# Side-chain swaps in a nanobody against a nuclear transport factor 2 family protein

The target is a nuclear transport factor 2 family protein from Sphingomonadaceae.

Target sequence: MSIEDNKRMALELLQASAVHDGEKFDALLHPEATYWVIGKPHLFSYGGEQTREQIVAYMSSPSIFPGGVESTIGDITAEDDRVAVEVETKGTLPDGRVYTNVYHYLMKFRDGKIIRVKEYLDTQSAAEFFSK

Starting nanobody, numbered sequentially like the target: QVQLQESGGGLVQAGGSLRLSCAASGSIRGLELTGWYRQAPGKQRELLASIFDDGYTYYADSVKDRFTISRDNAKNTVYLQINSLKPEDTAVYYCNSLVEDRSGSFRFYWGQGTQVTVSS

Predicted structure:
């Protein structure tokens, strides 16, 4: 449960997310884990609280971006039971449309697992790209 | 600029062994986190093992007694030794690595894959 262990787990979660490795993603999460995405659900359908089961199911299904997304890891800050990571992503749909966004993840750790993920991103950019 | 290339695959009889290599080239300072994955036809890609730059390792339960991941930092290469191979290990094996380039940027890259075929 060291800060270094927490930073390793944060990077492992981001790798699993980028490639939709649902098994690894599930293994990193605490049984009582919660996952939150910034945004009001009626404005951005991916926004709000996700159940553990919902986010694991999402990560266990094929990505809409063939081959997954390209991710660039920025600054990593860790203190106590928390890790914050900056990430830039790029995904290309089969029809050639390109999604880009910038993210900030705040992860909290308990009992050697990730107990809370808060995902922050440009919700306007995402909502317009994924429009309802 | 940065490229990952897997090698070491091939046809092998059940019970045999192979050593897979994932070599990184380009303007690279190092590999921070490298995972070996495999994907059989009609199945989802699965993580087998991973290794951090400091040597910390992870193994999936399905392979931990048979597979060993290691690294050679001087060569920017990560290896997967795969022993006691079974027909169900037949798949394309991929590496994915978080690479620090010379500008200090960290990005995940995939290799193109190497085929492993295990005959009975």

All structures and outcomes described here are computed predictions, and none has been confirmed by experiment.

## CDR2 and CDR3 against helix and strand

The first step places F52L in CDR2 of the starting design, our initial incumbent, and with this swap the nanobody is predicted to bind far worse. Binder F52 rests against R8, L11 and E12 on a helical part of the target, whereas the leucine variant cannot be placed with confidence. Leucine is hydrophobic but smaller and branched, which suggests that hydrophobicity alone is not enough here.

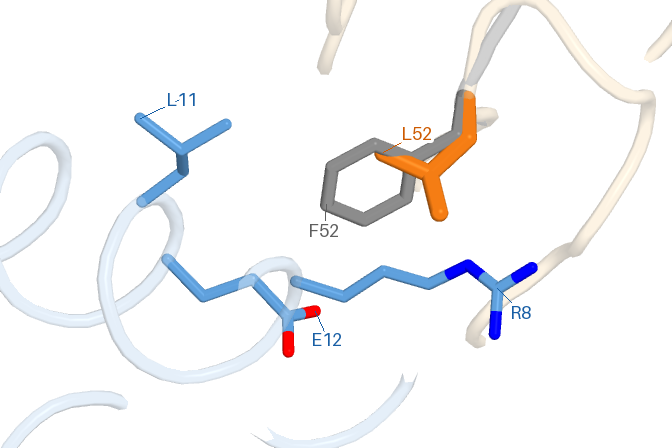
F52L laid onto the incumbent's pose, with the old side chain in gray, the new one in orange and target residues R8, L11 and E12 in blue. Here and below, any dashes link polar atoms that lie close in one sampled model; a bond that most other predictions lack is treated as absent in the text.

Introducing F106I and R107N together into CDR3 sharply lowers the predicted affinity. In the incumbent, F106 makes a backbone-to-backbone hydrogen bond with target I73, while R107 forms a salt bridge with target E70 and lies against T72. The variant has no reliable bound arrangement. Asparagine lacks the charge and reach of arginine, but this step cannot separate that loss from the change at 106.

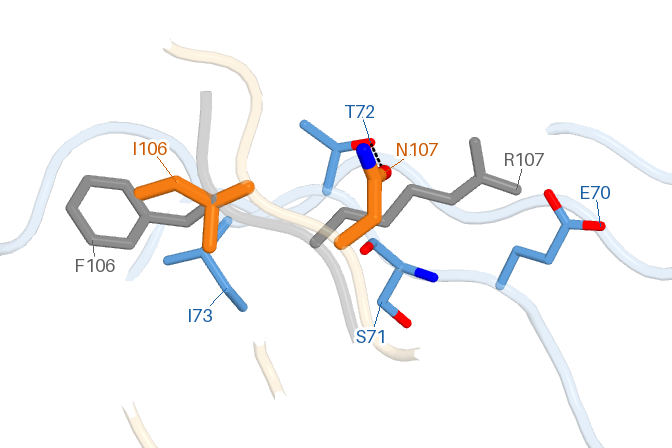
F106I and R107N beside target residues E70, S71, T72 and I73.

If Y58M is introduced into CDR2, the computed verdict is a severe impairment of binding. Binder Y58 lies against target K24, and the methionine variant yields no dependable complex. An aromatic ring offers a broad face to the aliphatic stem of a lysine, and a flexible methionine may be a poor substitute for it.

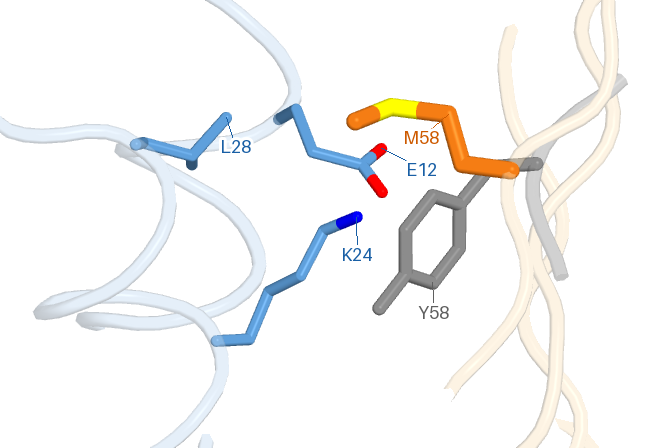
Y58M with target residues E12, K24 and L28.

The next step pairs Y56R with L98Y, which makes the modelled binding much weaker. Binder Y56 in CDR2 contacts target R8, and binder L98 in CDR3 touches both helical L11 and strand residue I73 of the target. The new contacts are uncertain. Arginine could bring a positive charge too close to R8, tyrosine could crowd a hydrophobic site, or both could contribute.

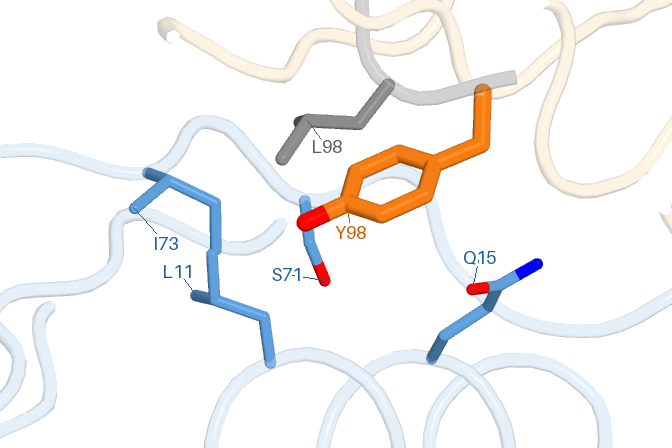
The L98Y swap among target residues L11, Q15, S71 and I73.

The L98F variant, carrying that swap alone, loses much of its predicted affinity. The leucine's contacts with target L11 and I73 give way to a complex too uncertain to interpret. Since phenylalanine has no hydroxyl and binder Y56 is intact, the bulk or shape of a ring at 98 seems sufficient to disturb the fit.

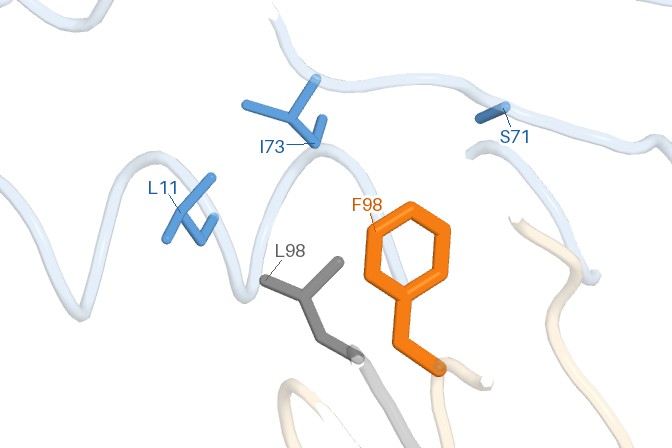
L98F with target residues L11, S71 and I73.

The variant combining F52V and Y58F is dropped, as it is expected to bind far worse. Valine removes the ring that covers target R8, L11 and E12, while phenylalanine keeps the ring beside target K24 and sheds only its hydroxyl. No trustworthy placement results. The earlier F52L outcome makes position 52 the likelier cause, although a role for the hydroxyl cannot be excluded.

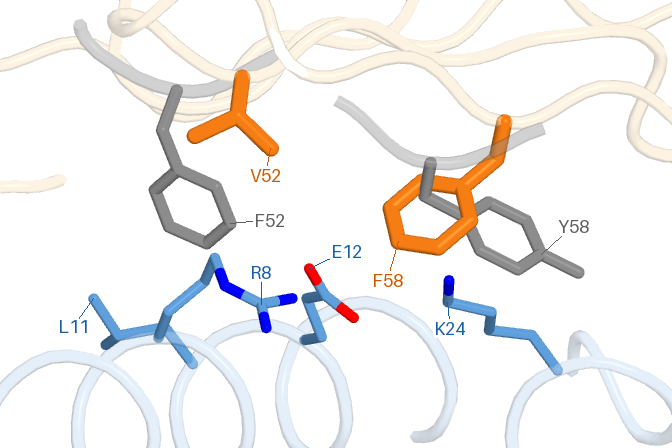
F52V and Y58F with target residues R8, L11, E12 and K24.

## The surface around target L11 and Q15

With L33F in CDR1, the nanobody is predicted to bind about as well as before. Binder L33 contacts target L11, E12 and Q15, and phenylalanine retains E12 and Q15 while giving up L11. The site appears to accommodate a larger hydrophobic group without profiting from it, so the starting design remains the incumbent.

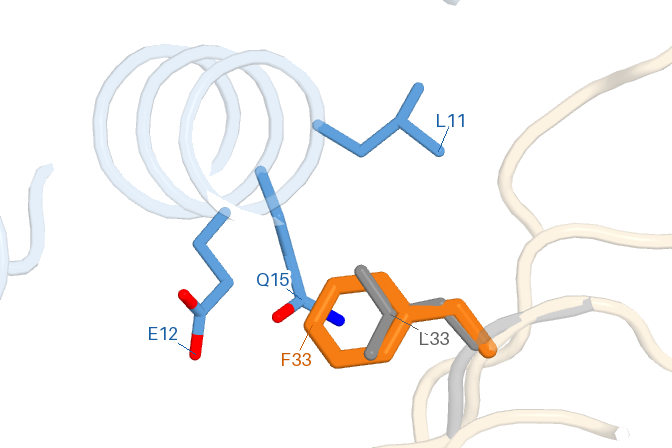
L33F against target residues L11, E12 and Q15.

Introducing L98V greatly reduces the computed affinity. The variant has no well-defined position on the target, so the reason must be inferred from the leucine it replaces. Valine is shorter and branches closer to the backbone, and it may be unable to span target L11 and I73. Shrinking this side chain thus fares poorly, just as enlarging it does.

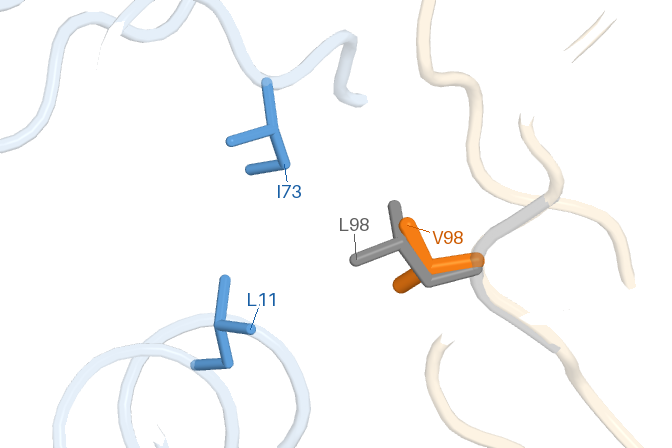
L98V laid onto the incumbent's pose, near target residues L11 and I73.

If F52S is introduced, the prediction is a large impairment of binding. A small polar group replaces the ring lying across target R8, L11 and E12, and the complex is no longer modelled reliably. Serine probably leaves uncovered the nonpolar surface formed by the target leucine and the stems of its charged neighbours.

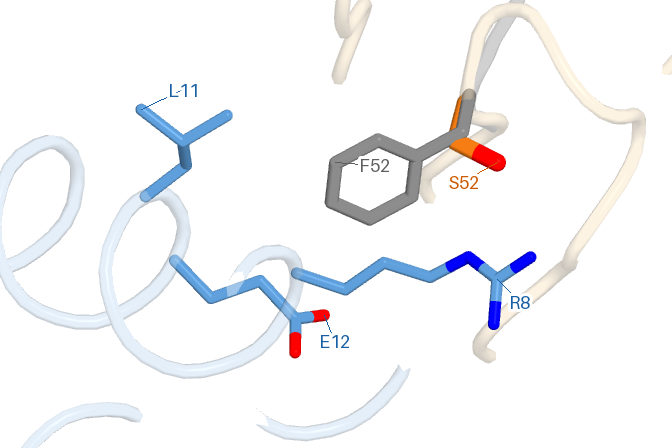
F52S superimposed on the incumbent's pose, with target residues R8, L11 and E12.

Swapping in L33V and S105N together makes the nanobody a far weaker binder in the prediction. Binder L33 sits against target L11, E12 and Q15, whereas S105 in CDR3 only grazes target T72. Neither replacement can be located with confidence. Valine may fall short of a helical surface that leucine and phenylalanine both reach, but the asparagine could also be responsible.

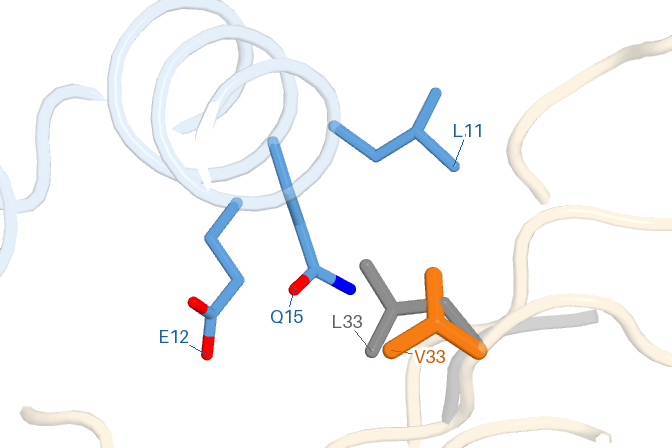
L33V laid onto the incumbent's pose, beside target residues L11, E12 and Q15.

The variant with G35N and R107N loses a great deal of modelled affinity. Binder G35 in CDR1 makes only glancing contact with target Q15, and R107 engages target E70 and T72. With no credible complex to inspect, crowding at the former glycine and loss of the arginine's contacts are both plausible. R107N has now appeared in two unfavorable pairs, though never by itself.

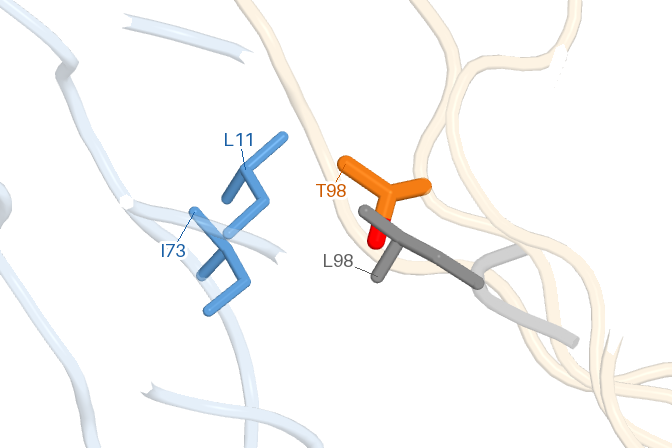
R107N superimposed on the incumbent's pose, with target residues E70, S71 and T72.

The L98T variant is set aside, with much poorer binding predicted. Threonine resembles valine in shape and would bring a hydroxyl to where leucine meets target L11 and I73, although its own contacts cannot be established. Taken with the phenylalanine and valine results, this suggests a site that needs the particular length and branching of leucine.

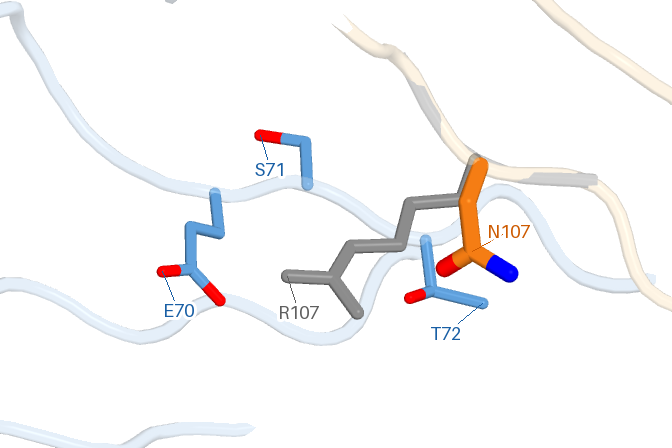
L98T near target residues L11 and I73.

With F52W in place, the nanobody is expected to bind far worse. Tryptophan preserves aromatic character at the position facing target R8, L11 and E12, yet the variant finds no convincing binding mode. Because leucine and serine also fare badly, the likely requirement is a close match to the size and shape of phenylalanine. The starting design is still the incumbent.

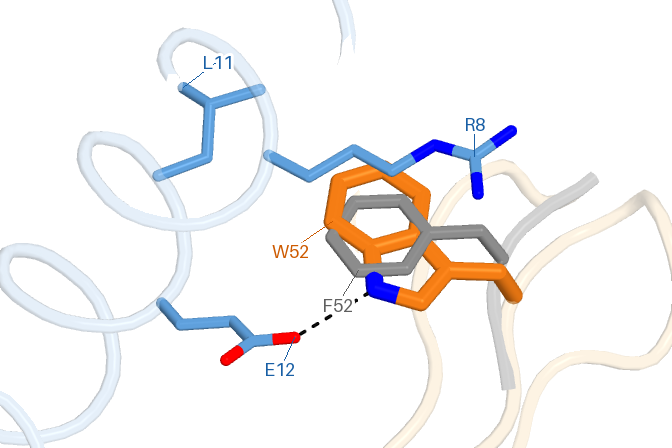
F52W with target residues R8, L11 and E12.

## The CDR3 strand pairing and the CDR2 flank

Introducing F106L into CDR3 raises the predicted affinity, and this variant becomes the incumbent. Binder F106 engages target I73 through a hydrogen bond between their backbones. Leucine preserves that bond and also nestles against I73. A backbone bond does not require any particular side chain, so the position may be free to vary, and the added nonpolar contact plausibly explains the gain.

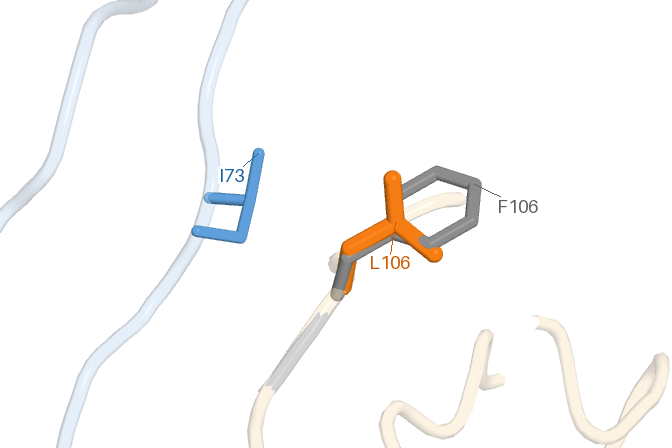
F106L beside target residue I73.

If Y58W and R107K are added to this new incumbent, the computed verdict is impaired binding, and neither is kept. Tryptophan lies against target K24 as tyrosine does. Binder R107, which in this incumbent hydrogen bonds to target T72, gives way to a lysine that rests on T72 and forms a salt bridge with target E70. Elsewhere, binder L33 loses its contact with target Q15. The salt bridge apparently does not offset the other changes, though the cost cannot be assigned to either swap.

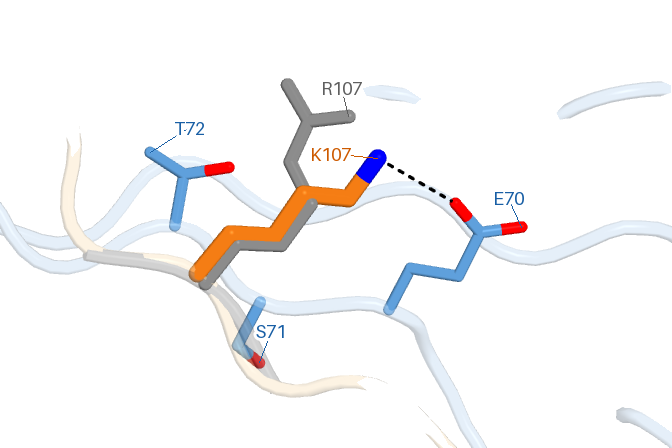
The R107K swap with target residues E70, S71 and T72.

A step combining D54N and Y58L in CDR2 makes the predicted binding far worse. Binder D54 forms a salt bridge with target R8, which neutral asparagine cannot reproduce, and leucine removes the ring beside target K24. Either loss could matter, and the variant's placement is too doubtful to distinguish them.

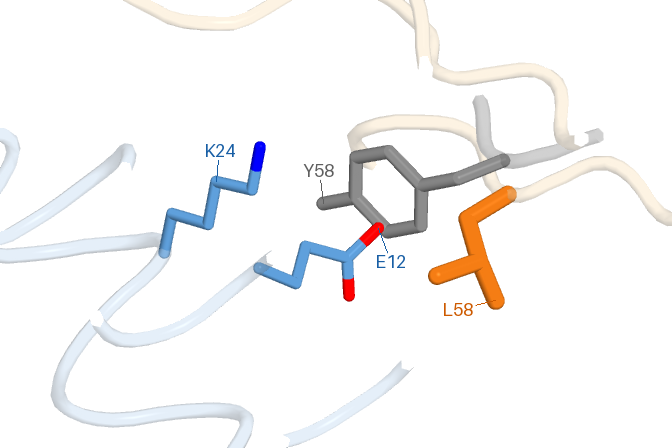
The Y58L swap with target residues E12 and K24.

The variant adding I28V and S105Q gains predicted affinity, and both swaps join F106L in the incumbent. Binder position 28 in CDR1 makes no consistent contact with the target as either isoleucine or valine. At 105, serine merely brushes target T72, whereas the longer glutamine settles against it. That contact is the more visible explanation, but an indirect effect of V28 on the CDR1 loop remains possible.

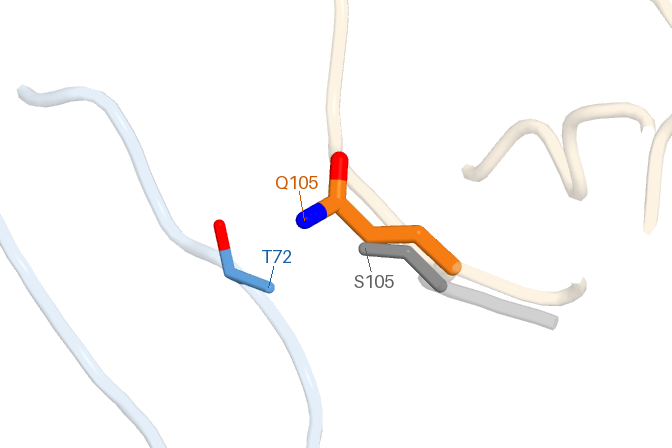
The S105Q swap beside target residue T72.

The L106R variant of this incumbent is kept, as it is predicted to bind far better. In the incumbent, L106 shows only the backbone hydrogen bond to target I73. Arginine retains that bond, lies against I73 and adds a hydrogen bond to the backbone of target G74. Its long aliphatic stem and polar tip seem to suit a strand that offers both nonpolar surface and backbone partners. Framework residue R45 of the binder also gains a hydrogen bond to the backbone of target V19, so part of the benefit may come from a small adjustment of the wider interface.

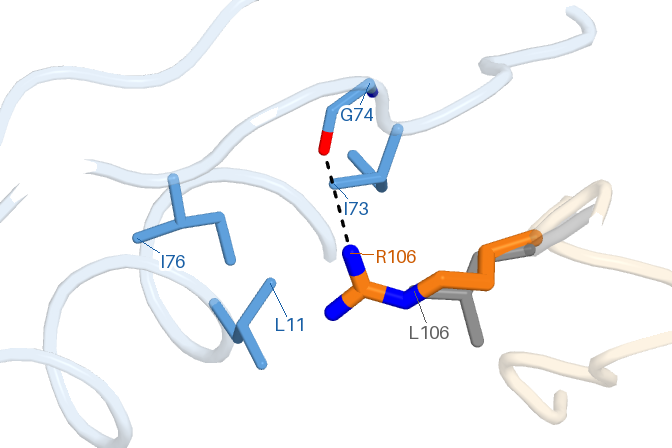
L106R with target residues L11, I73, G74 and I76.

## The interface as a whole

The best design carries I28V, S105Q and F106R relative to the start. Its interface is modelled with confidence, and its predicted binding is far better than that of the starting nanobody.

Final sequence: QVQLQESGGGLVQAGGSLRLSCAASGSVRGLELTGWYRQAPGKQRELLASIFDDGYTYYADSVKDRFTISRDNAKNTVYLQINSLKPEDTAVYYCNSLVEDRSGQRRFYWGQGTQVTVSS

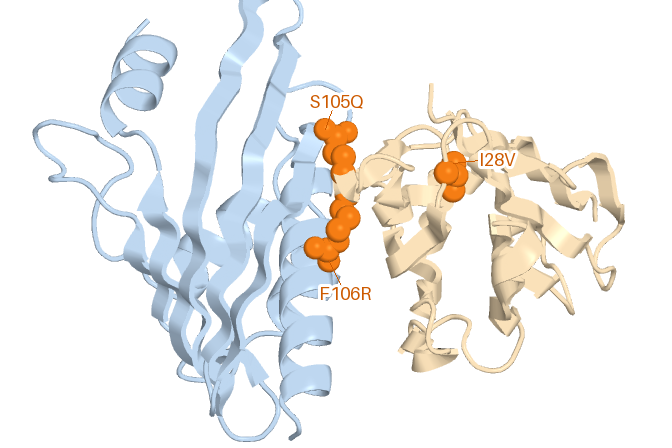
The whole final complex, with the target in pale blue, the binder in pale orange and the side chains that differ from the start as orange spheres.

On the target's helical surface, the predictions favor closely fitted side chains: phenylalanine at binder position 52 over target R8, L11 and E12, leucine at 98 against target L11 and I73, and tyrosine at 58 beside target K24. Binder position 33 accepts leucine or phenylalanine. Binder D54 and Y56 both engage target R8 and are reasonable to retain, as is the small G35, although each is changed only alongside another swap. Further support comes from untested binder positions, with N96 bonding to target Q15, L47 meeting target K24, and Y37, R45 and W110 gathering around target V19.

Along the target strand, the favored designs keep the backbone pairing of binder residues 106 and 108 with target I73 and S71. Long side chains with polar ends do well here, most clearly arginine at 106, which reaches the backbone of target G74. The evidence for glutamine at 105 and arginine at 107, both against target T72, rests on paired swaps. Overall, the predictions argue against resizing binder residues 52 or 98 or giving up the ring at 58, and they favor adding contacts along the strand while leaving the fit to the helical surface intact.